# A minibinder against an ArsR/SmtB family transcription factor

The target is a bacterial metalloregulator, an ArsR/SmtB family transcription factor.

Target sequence: MQEIARFHKLLSDEARLRILWLLFNRRELCVCDITAVLGITQSKASRHLAALRVAGLVRDRRAGTWMYYGLEKPVEPGPRAALAALKNQLARDPEAGALLARLEGCRGGAAGTLACAPGTAARRPATRKDRT

Starting minibinder: LKAIKRELLRMSPMEQYSYVLYLDSEGDRRERAGGGGSEEDAMLREARRRVRRMYDALPDDADDAEYQAAIDDFIAAL

A model of the two together, with the target as the first chain:
């Protein structure tokens, strides 16, 4: 019982649900894309990603200077089926399409969103705030 | 720890944020694997301990500027 309860408690946070939705739709995402799309602080993102990693729901890897996160599929049939059902529920959520559209906008680059870009003179792509 | 400091000082704020996540994750992985036999293992475990102290001092609702200030202090202490 306790393992099942811990699993569902992990899934009862809106920010963690949004992270999982993004990862259901992309093989891997850089941490900066995740924070930008969700519009949450870096501190909150760090805590949510760490919780998901410790629970075995996400994996991380470093490429260059950047951390990337991907979904870790459970081996056990019960949790695997629960995640499949969760994906179907999330796909019907009114925000589902908007989150994916925001993610697409981040990778498009012109909207002032960084896709784990270096912090050279071009800190962010041109935004209205950065025009001089 | 000097090597970590040199790398972090060459990074943008977002790169530093990502690297701190790496230090926490990699240090945890090495601790679980029973590391401590090499200088690299010891260095990464110590780096994680310092990252954990930084997190513990941060408010749950810290904004990005507060988080960046904490990272700057973490780097300075290396």
């Amino acid at each position: 019982m306790q393992e099942i309860a811990r699993f569902h408690k992990l899934l009862s946070d809106e920010a963690r649900l949004r992270i999982l939705w993004l990862l259901f739709n992309r093989r891997e995402l850089c941490v900066c894309d995740i924070t930008a799309v969700l519009g949450i602080t870096q501190s909150k993102a760090s805590r949510h990603l760490a919780a998901l990693r410790v629970a075995g729901l996400v994996r991380d890897r470093r490429a260059g200077t950047w951390m990337y996160y991907g979904l870790e599929k459970p081996v056990e049939p019960g949790p695997r089926a629960a995640l499949a059902a969760l994906k179907n529920q999330l796909a019907r959520d009114p925000e589902a399409g908007a989150l994916l559209a925001r993610l697409e906008g981040c990778r498009g680059g012109a909207a002032g969103t960084l896709a784990c870009a270096p912090g050279t003179a071009a800190r962010r792509p041109a935004t209205r705030k950065d025009r001089t | 720890l000097k090597a970590i400091k040199r790398e972090l000082l060459r990074m943008s704020p977002m790169e530093q944020y990502s690297y701190v996540l790496y230090l926490d994750s990699e240090g945890d992985r090495r601790e679980r694997a029973g590391g401590g036999g090499s200088e690299e293992d010891a260095m990464l475990r110590e780096a994680r301990r310092r990252v954990r102290r930084m997190y513990d001092a941060l408010p749950d609702d810290a904004d990005d500027a507060e988080y960046q200030a904490a990272i700057d202090d973490f780097i300075a202490a290396l």

All structures and binding effects here are predicted in silico, not measured.

## Binder helix 2 and the amino terminus

The first trial is Ser18Phe/Tyr67Thr, and all told, this variant is predicted to bind far more weakly than the start. Binder Ser18 lies against target Trp66 and hydrogen-bonds to the backbone of Thr65 and Met67. Binder Tyr67, on helix 4, covers target Gln42 and Ser43 and hydrogen-bonds to Ser46. Phenylalanine lacks the hydroxyl and threonine the reach, so either could explain why no reliable complex emerges. The start remains the working design, which changes only when a variant beats it.

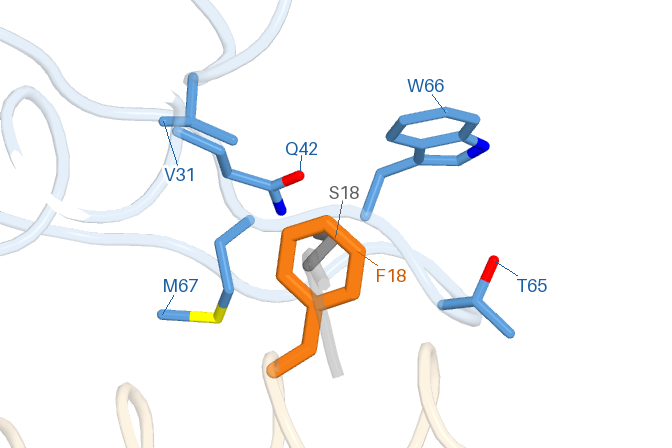
Ser18Phe near target Thr65, Trp66 and Met67, with the old side chain gray, the new one orange and target residues blue. Each close-up shows one of several predicted models, with close polar atoms joined by dashes; the description keeps to bonds found in a majority of the models.

With the working design as the baseline, Glu15Leu sharply lowers predicted affinity. Binder Glu15 rests on target Thr65 and Trp66 and hydrogen-bonds to Thr65, whereas the variant cannot be placed with confidence. Leucine offers only nonpolar contact, which suggests that the carboxylate matters.

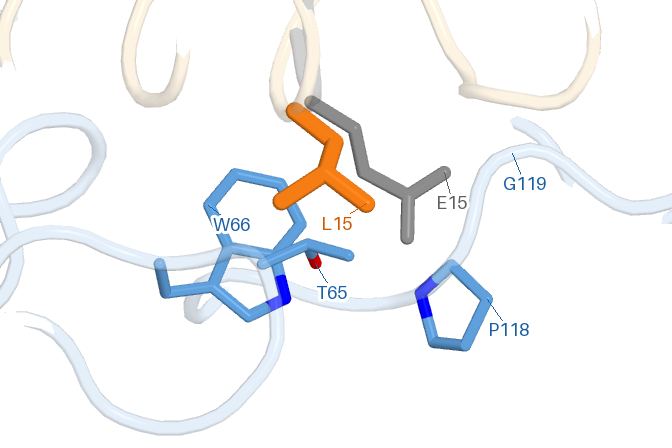
Glu15Leu, laid onto the earlier pose, beside target Thr65 and Trp66.

Computed affinity following Tyr22Met turns out much lower. The binder's ring lies against target Arg62 and Met67, and without it the binding mode becomes uncertain. A flexible methionine probably cannot replace that broad, flat surface.

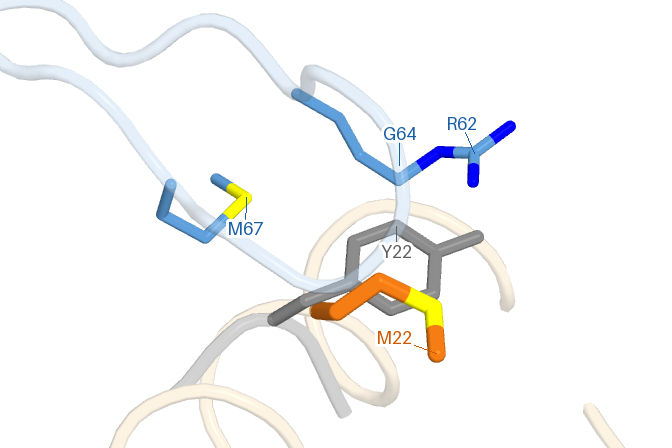
Tyr22Met with target Arg62, Gly64 and Met67.

What Ser25Ala/Arg29His does to modelled binding is weaken it greatly. Binder Ser25 touches target Arg53 and hydrogen-bonds to target Asp60, which also forms a salt bridge with binder Arg29. Alanine has no hydroxyl, and histidine is shorter than arginine and mostly neutral. The variant docks unconvincingly, plausibly because that aspartate loses its partners.

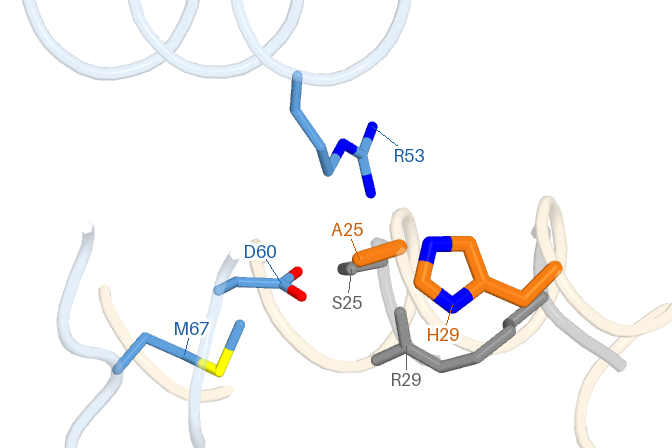
Ser25Ala/Arg29His with target Arg53, Asp60 and Met67.

Next comes Leu1Met, whose predicted binding is stronger than that of the working design. Neither side chain at the binder's amino terminus makes lasting contact with the target, so the contacts do not explain the gain. Met1 is carried forward.

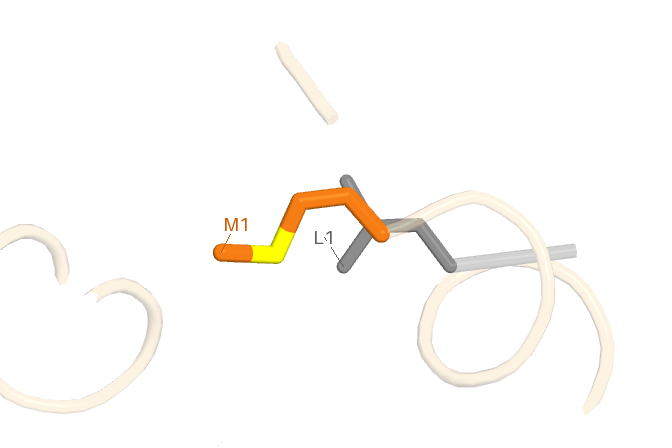
Leu1Met, with no target residue near enough to draw.

For Met11Glu/Met14Leu, the computed verdict is strongly unfavorable. Binder Met11, in a loop, has no persistent partner at this stage, while Met14 sits against target Cys32 and Trp66. The variant yields no trustworthy complex. Branched leucine may fit that patch poorly, though the new charge at position 11 could also be responsible.

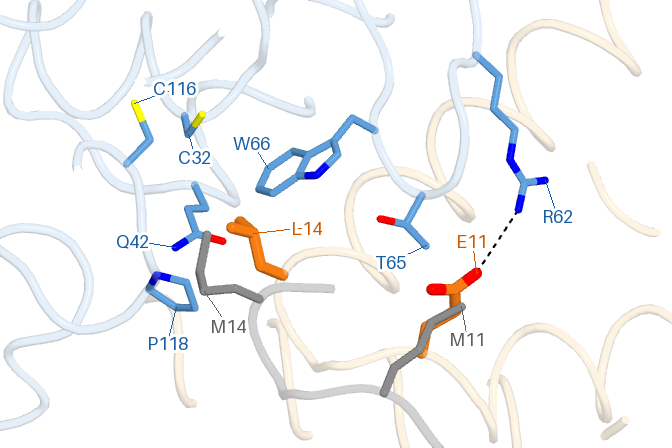
Met11Glu/Met14Leu with target Cys32, Gln42, Thr65 and Trp66.

All told, Tyr17Val/Met43Glu is predicted to bind more strongly. Binder Tyr17 touches target Val31 and Gln42 and hydrogen-bonds to Thr35 and the Gln42 backbone; valine keeps only the nonpolar contact with Val31. Around it, binder Met11, Met14 and Leu21 gain contacts with target Thr65, Gln42 and Tyr69, respectively, while binder Ser18 loses its bond to the Thr65 backbone. The smaller residue may let helix 2 settle differently. Binder position 43, on helix 3, stays out of contact, but its contribution cannot be separated. Both mutations join the working design.

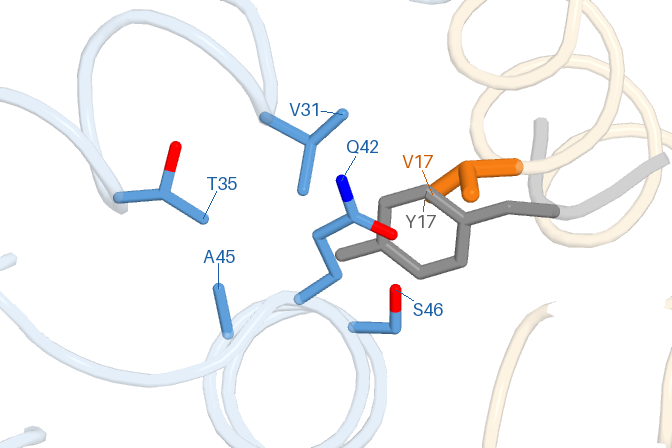
Tyr17Val with target Val31, Thr35 and Gln42.

## Around target Thr65, Gln42 and Arg47

Against this new baseline, Glu15Lys/Leu58Met greatly lowers expected affinity. Binder Lys15 still leans on target Trp66 but gives up the hydrogen bond and packing with Thr65, and binder Gln68 loses its hydrogen bond to target Gln42. Binder loop residue 58 holds target Arg47 through its backbone both before and after, so the charge reversal at 15 is the likelier cause.

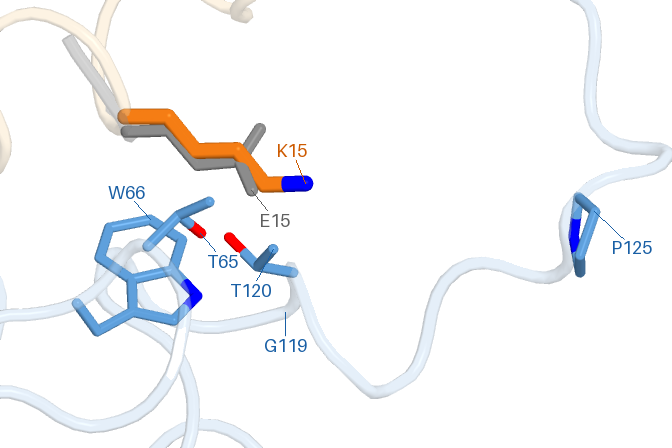
Glu15Lys with target Thr65 and Trp66.

Predicted affinity following Leu58Val/Asp64Glu turns out far lower. The backbone bond from binder residue 58 again survives. On helix 4, binder Asp64 hydrogen-bonds to the backbone of target Gln42; the longer glutamate still touches and bonds to that residue, but no longer to its backbone. Binder Val17 and Tyr67 lose their packing against target Val31 and Ser46, respectively, binder Gln68 loses its bond to Gln42, and binder Arg48 approaches the like-charged target Arg53. The extra methylene may push the interface out of register, although Val58 could share the blame.

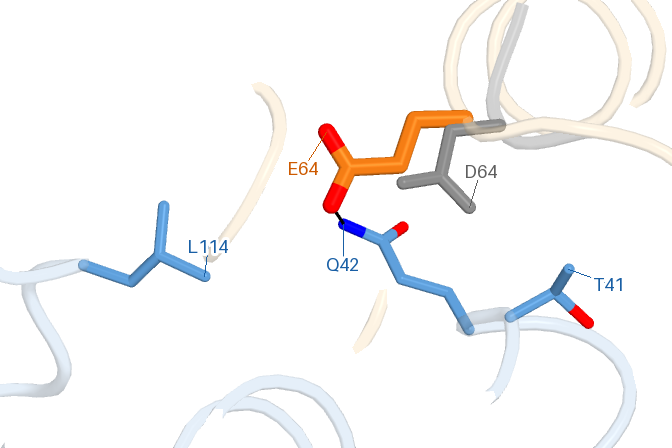
Asp64Glu with target Thr41, Gln42 and Leu114.

The effect of Gln16Arg/Val51Ile on modelled binding is to strengthen it. These binder positions, on helices 2 and 3, have no stable target partner before or after. Binder Tyr19 gains contact with target Thr65, which hints at an indirect adjustment but hardly explains the result. Both mutations are kept.

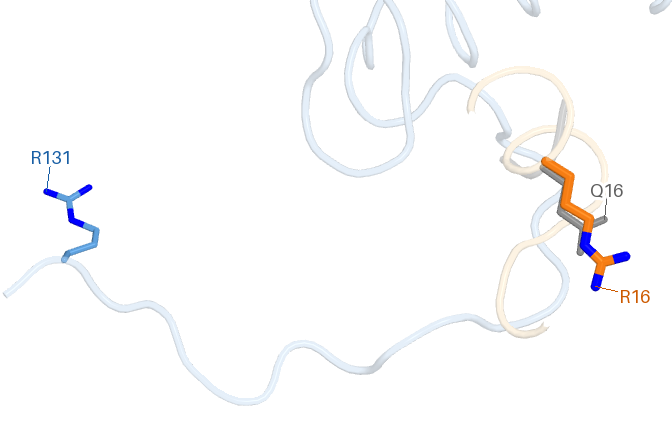
Gln16Arg with target Arg131.

The next trial is Asp63Ser, whose predicted binding is about on par with the working design's. This binder loop aspartate only grazes target Thr41, and serine makes no regular contact, so there seems little to lose. Asp63 stays.

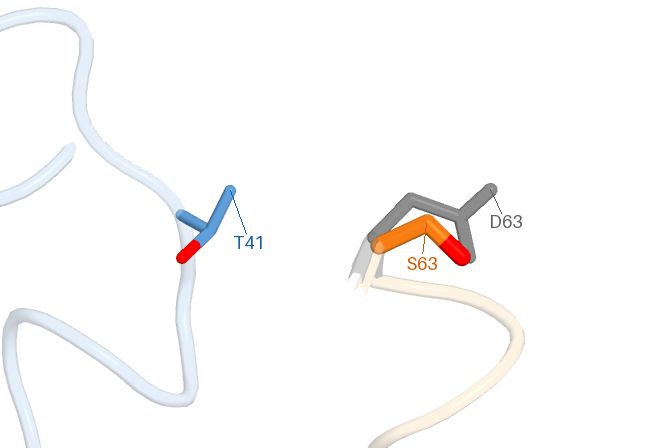
Asp63Ser beside target Thr41.

For Glu15Met/Tyr67Asn, the predicted verdict is heavily unfavorable. Methionine cannot reproduce binder Glu15's hydrogen bond to target Thr65, and asparagine is probably too small to span target Gln42, Ser43 and Ser46 as the tyrosine does. No well-defined complex results, and either loss might suffice.

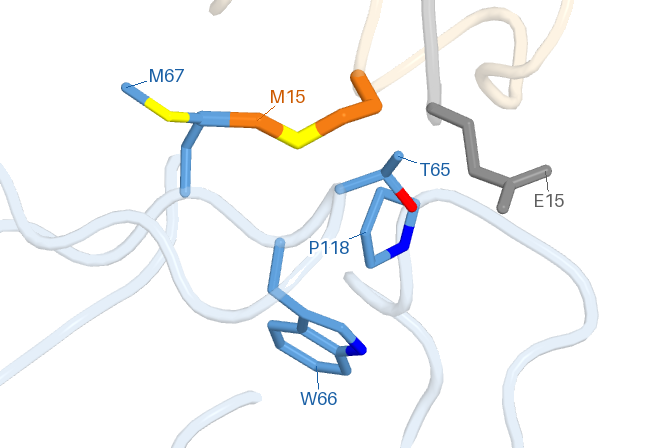
Glu15Met with target Thr65, Trp66 and Met67.

## The target's arginines and the Trp66–Met67 strand

Taken together, Tyr22Asn/Asp28Ser is expected to bind far more weakly. The binder gives up both the ring against target Arg62 and Met67 and the salt bridge to target Arg53. Small neutral side chains presumably replace neither, and the variant's placement is uncertain.

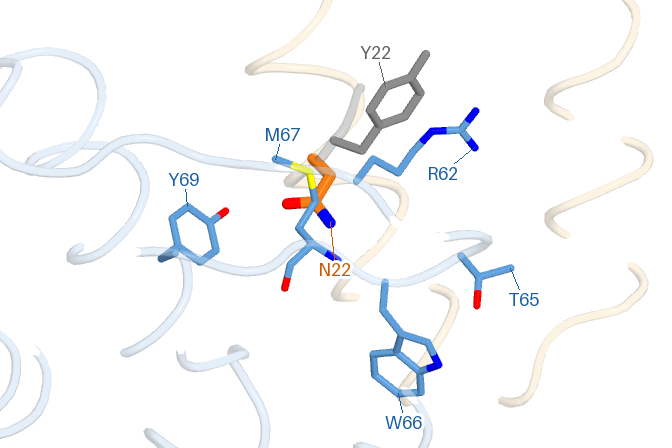
Tyr22Asn, superimposed on the earlier pose, with target Arg62, Met67 and Tyr69.

Relative to the working design, Leu58Thr/Asp60Glu keeps computed affinity roughly at baseline. Binder Thr58 retains the backbone bond to target Arg47. The binder's own Asp60 forms a salt bridge with that arginine, whereas Glu60 merely rests against it, and binder Tyr67 loses its hydrogen bond to target Ser46. Those polar contacts appear dispensable or compensated here. Neither mutation is kept.

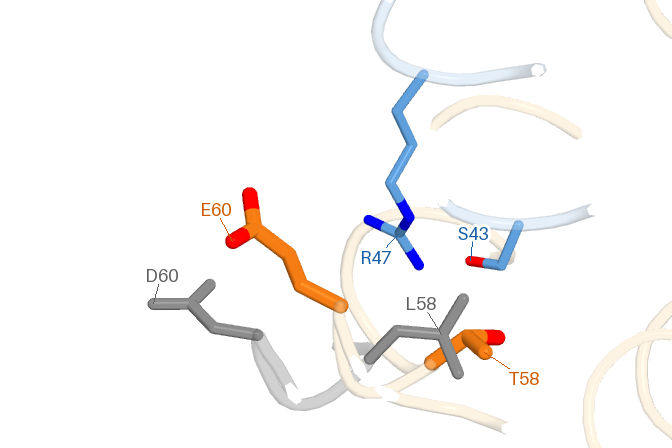
Leu58Thr/Asp60Glu with target Ser43 and Arg47.

Modelled affinity after Asp28Glu/Asp64Leu comes out much lower. Binder Glu28 preserves the charge that pairs with target Arg53 but lengthens its reach, while binder Leu64 has no side-chain acceptor for the target's Gln42 backbone. With no dependable structure for the variant, I cannot apportion the damage.

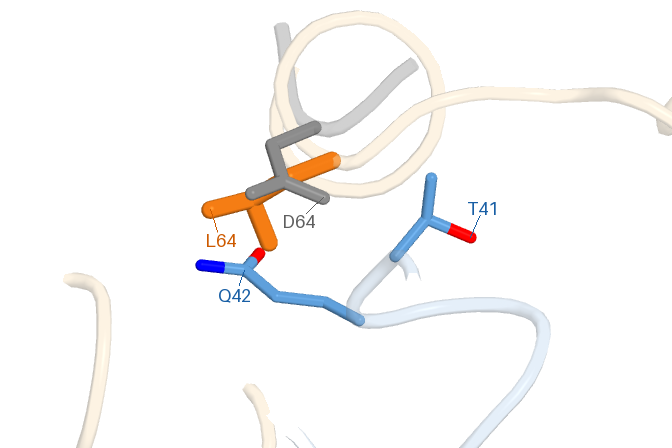
Asp64Leu, laid onto the earlier pose, beside target Thr41 and Gln42.

What Glu15Lys/Ser18Glu does to predicted binding is weaken it severely. The binder's charge is again reversed next to target Thr65, and a long acid replaces the serine that nestles against target Trp66 and bonds to the Met67 backbone. The complex is left ill-defined, and both changes may contribute.

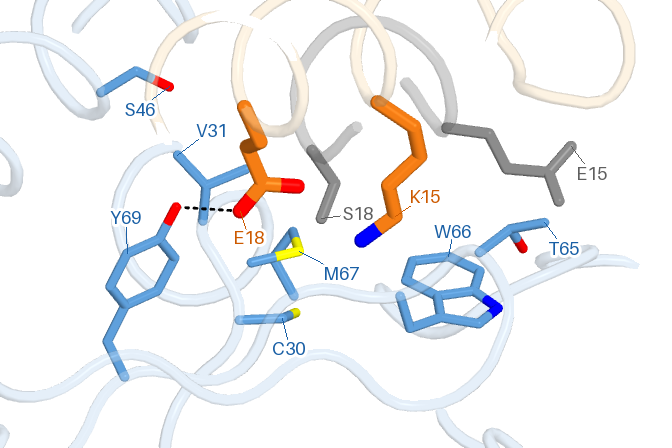
Glu15Lys/Ser18Glu with target Thr65, Trp66, Met67 and Tyr69.

Then comes Tyr55Lys, whose computed binding is far weaker than the working design's. Binder Tyr55, on helix 3, lies against target Arg47 and also holds it by a backbone hydrogen bond. Lysine could in principle keep that bond, yet no convincing binding mode appears. Losing the ring and placing a positive charge beside the arginine are both plausible reasons.

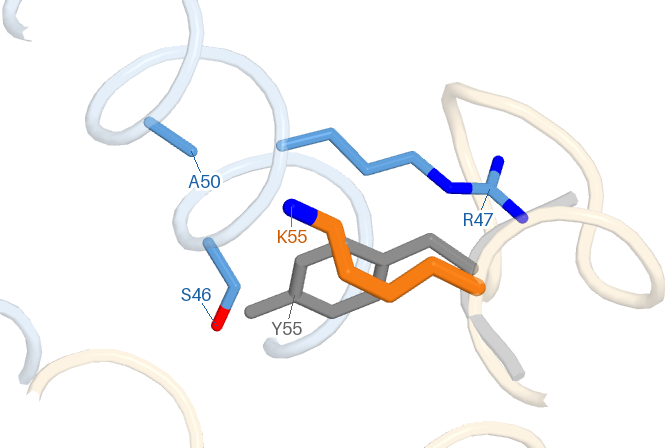
Tyr55Lys, overlaid on the earlier pose, with target Ser46, Arg47 and Ala50.

For Ser18Asn, the predicted verdict is unfavorable. Asparagine keeps the contact with target Trp66 and the bond to the Met67 backbone. However, binder Val17 loses touch with target Gln42, and binder Tyr19 shifts from target Thr65 to Arg62. Even modest extra bulk seems to disturb how the helix sits.

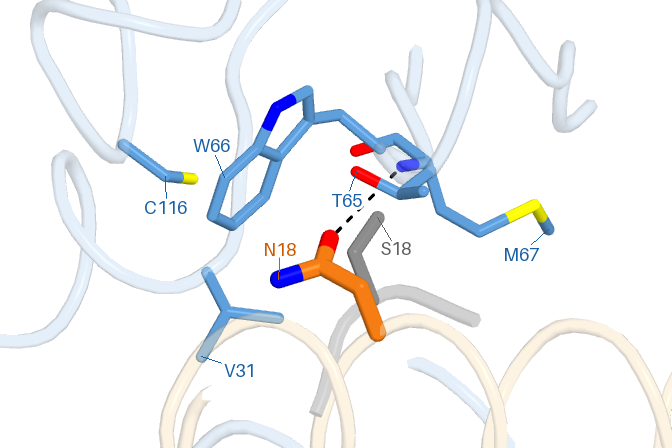
Ser18Asn with target Val31, Thr65, Trp66 and Met67.

All told, Ser18Trp/Asp28Glu is modelled as binding far more weakly. An indole probably cannot fit where binder Ser18 approaches the target's Met67 backbone, and the variant has no reliable placement. Binder Glu28 may also upset the salt bridge to target Arg53, but it is never tested alone.

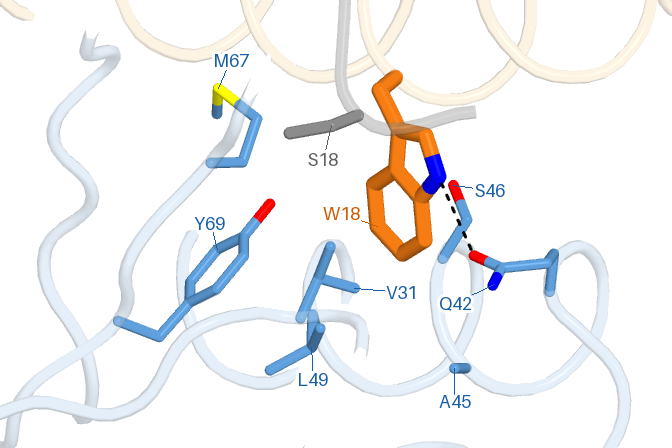
Ser18Trp with target Val31, Ser46, Met67 and Tyr69.

## The whole interface

The best design carries Leu1Met/Gln16Arg/Tyr17Val/Met43Glu/Val51Ile and is predicted to bind far better than the start, with a confidently modelled interface.

Final sequence: MKAIKRELLRMSPMERVSYVLYLDSEGDRRERAGGGGSEEDAELREARRRIRRMYDALPDDADDAEYQAAIDDFIAAL

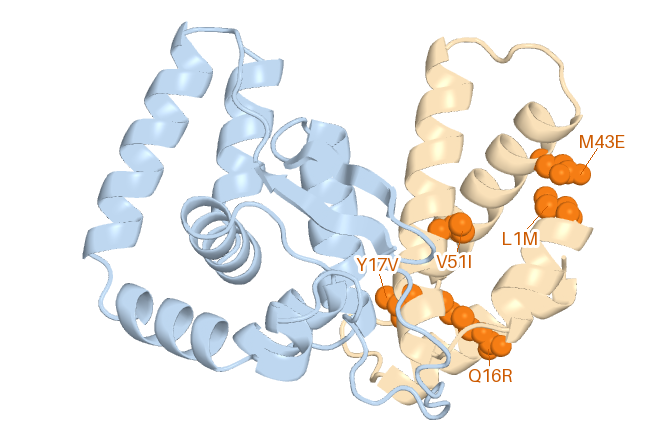
The final complex, with the target pale blue, the binder pale orange and side chains that differ from the start as orange spheres.

The predictions favor a binder whose helix 2 fits closely along the target from Arg62 to Met67. Single mutations support glutamate at binder position 15 for target Thr65, a small serine at 18 against the Met67 backbone, and tyrosine at 22 over Arg62 and Met67. On helix 3, they support binder Tyr55 against target Arg47.

Paired mutations give less certain support to binder Met14 on target Cys32 and Trp66, a compact Val17 on target Val31, Ser25 and Arg29 around target Asp60, and Asp28 opposite target Arg53. On helix 4, they point to a short acid at 64 for the target's Gln42 backbone and an aromatic ring at 67. Binder loop positions 58, 60 and 63 tolerate some change, and most retained mutations lie outside steady contact, so such positions are worth exploring.

The predictions disfavor extra bulk at binder position 18, nonpolar or positive residues at 15, loss of the ring at 22, and lysine at 55. Even swapping aspartate for glutamate at 28 or 64 deserves caution, since each appears only in variants predicted to bind much more weakly.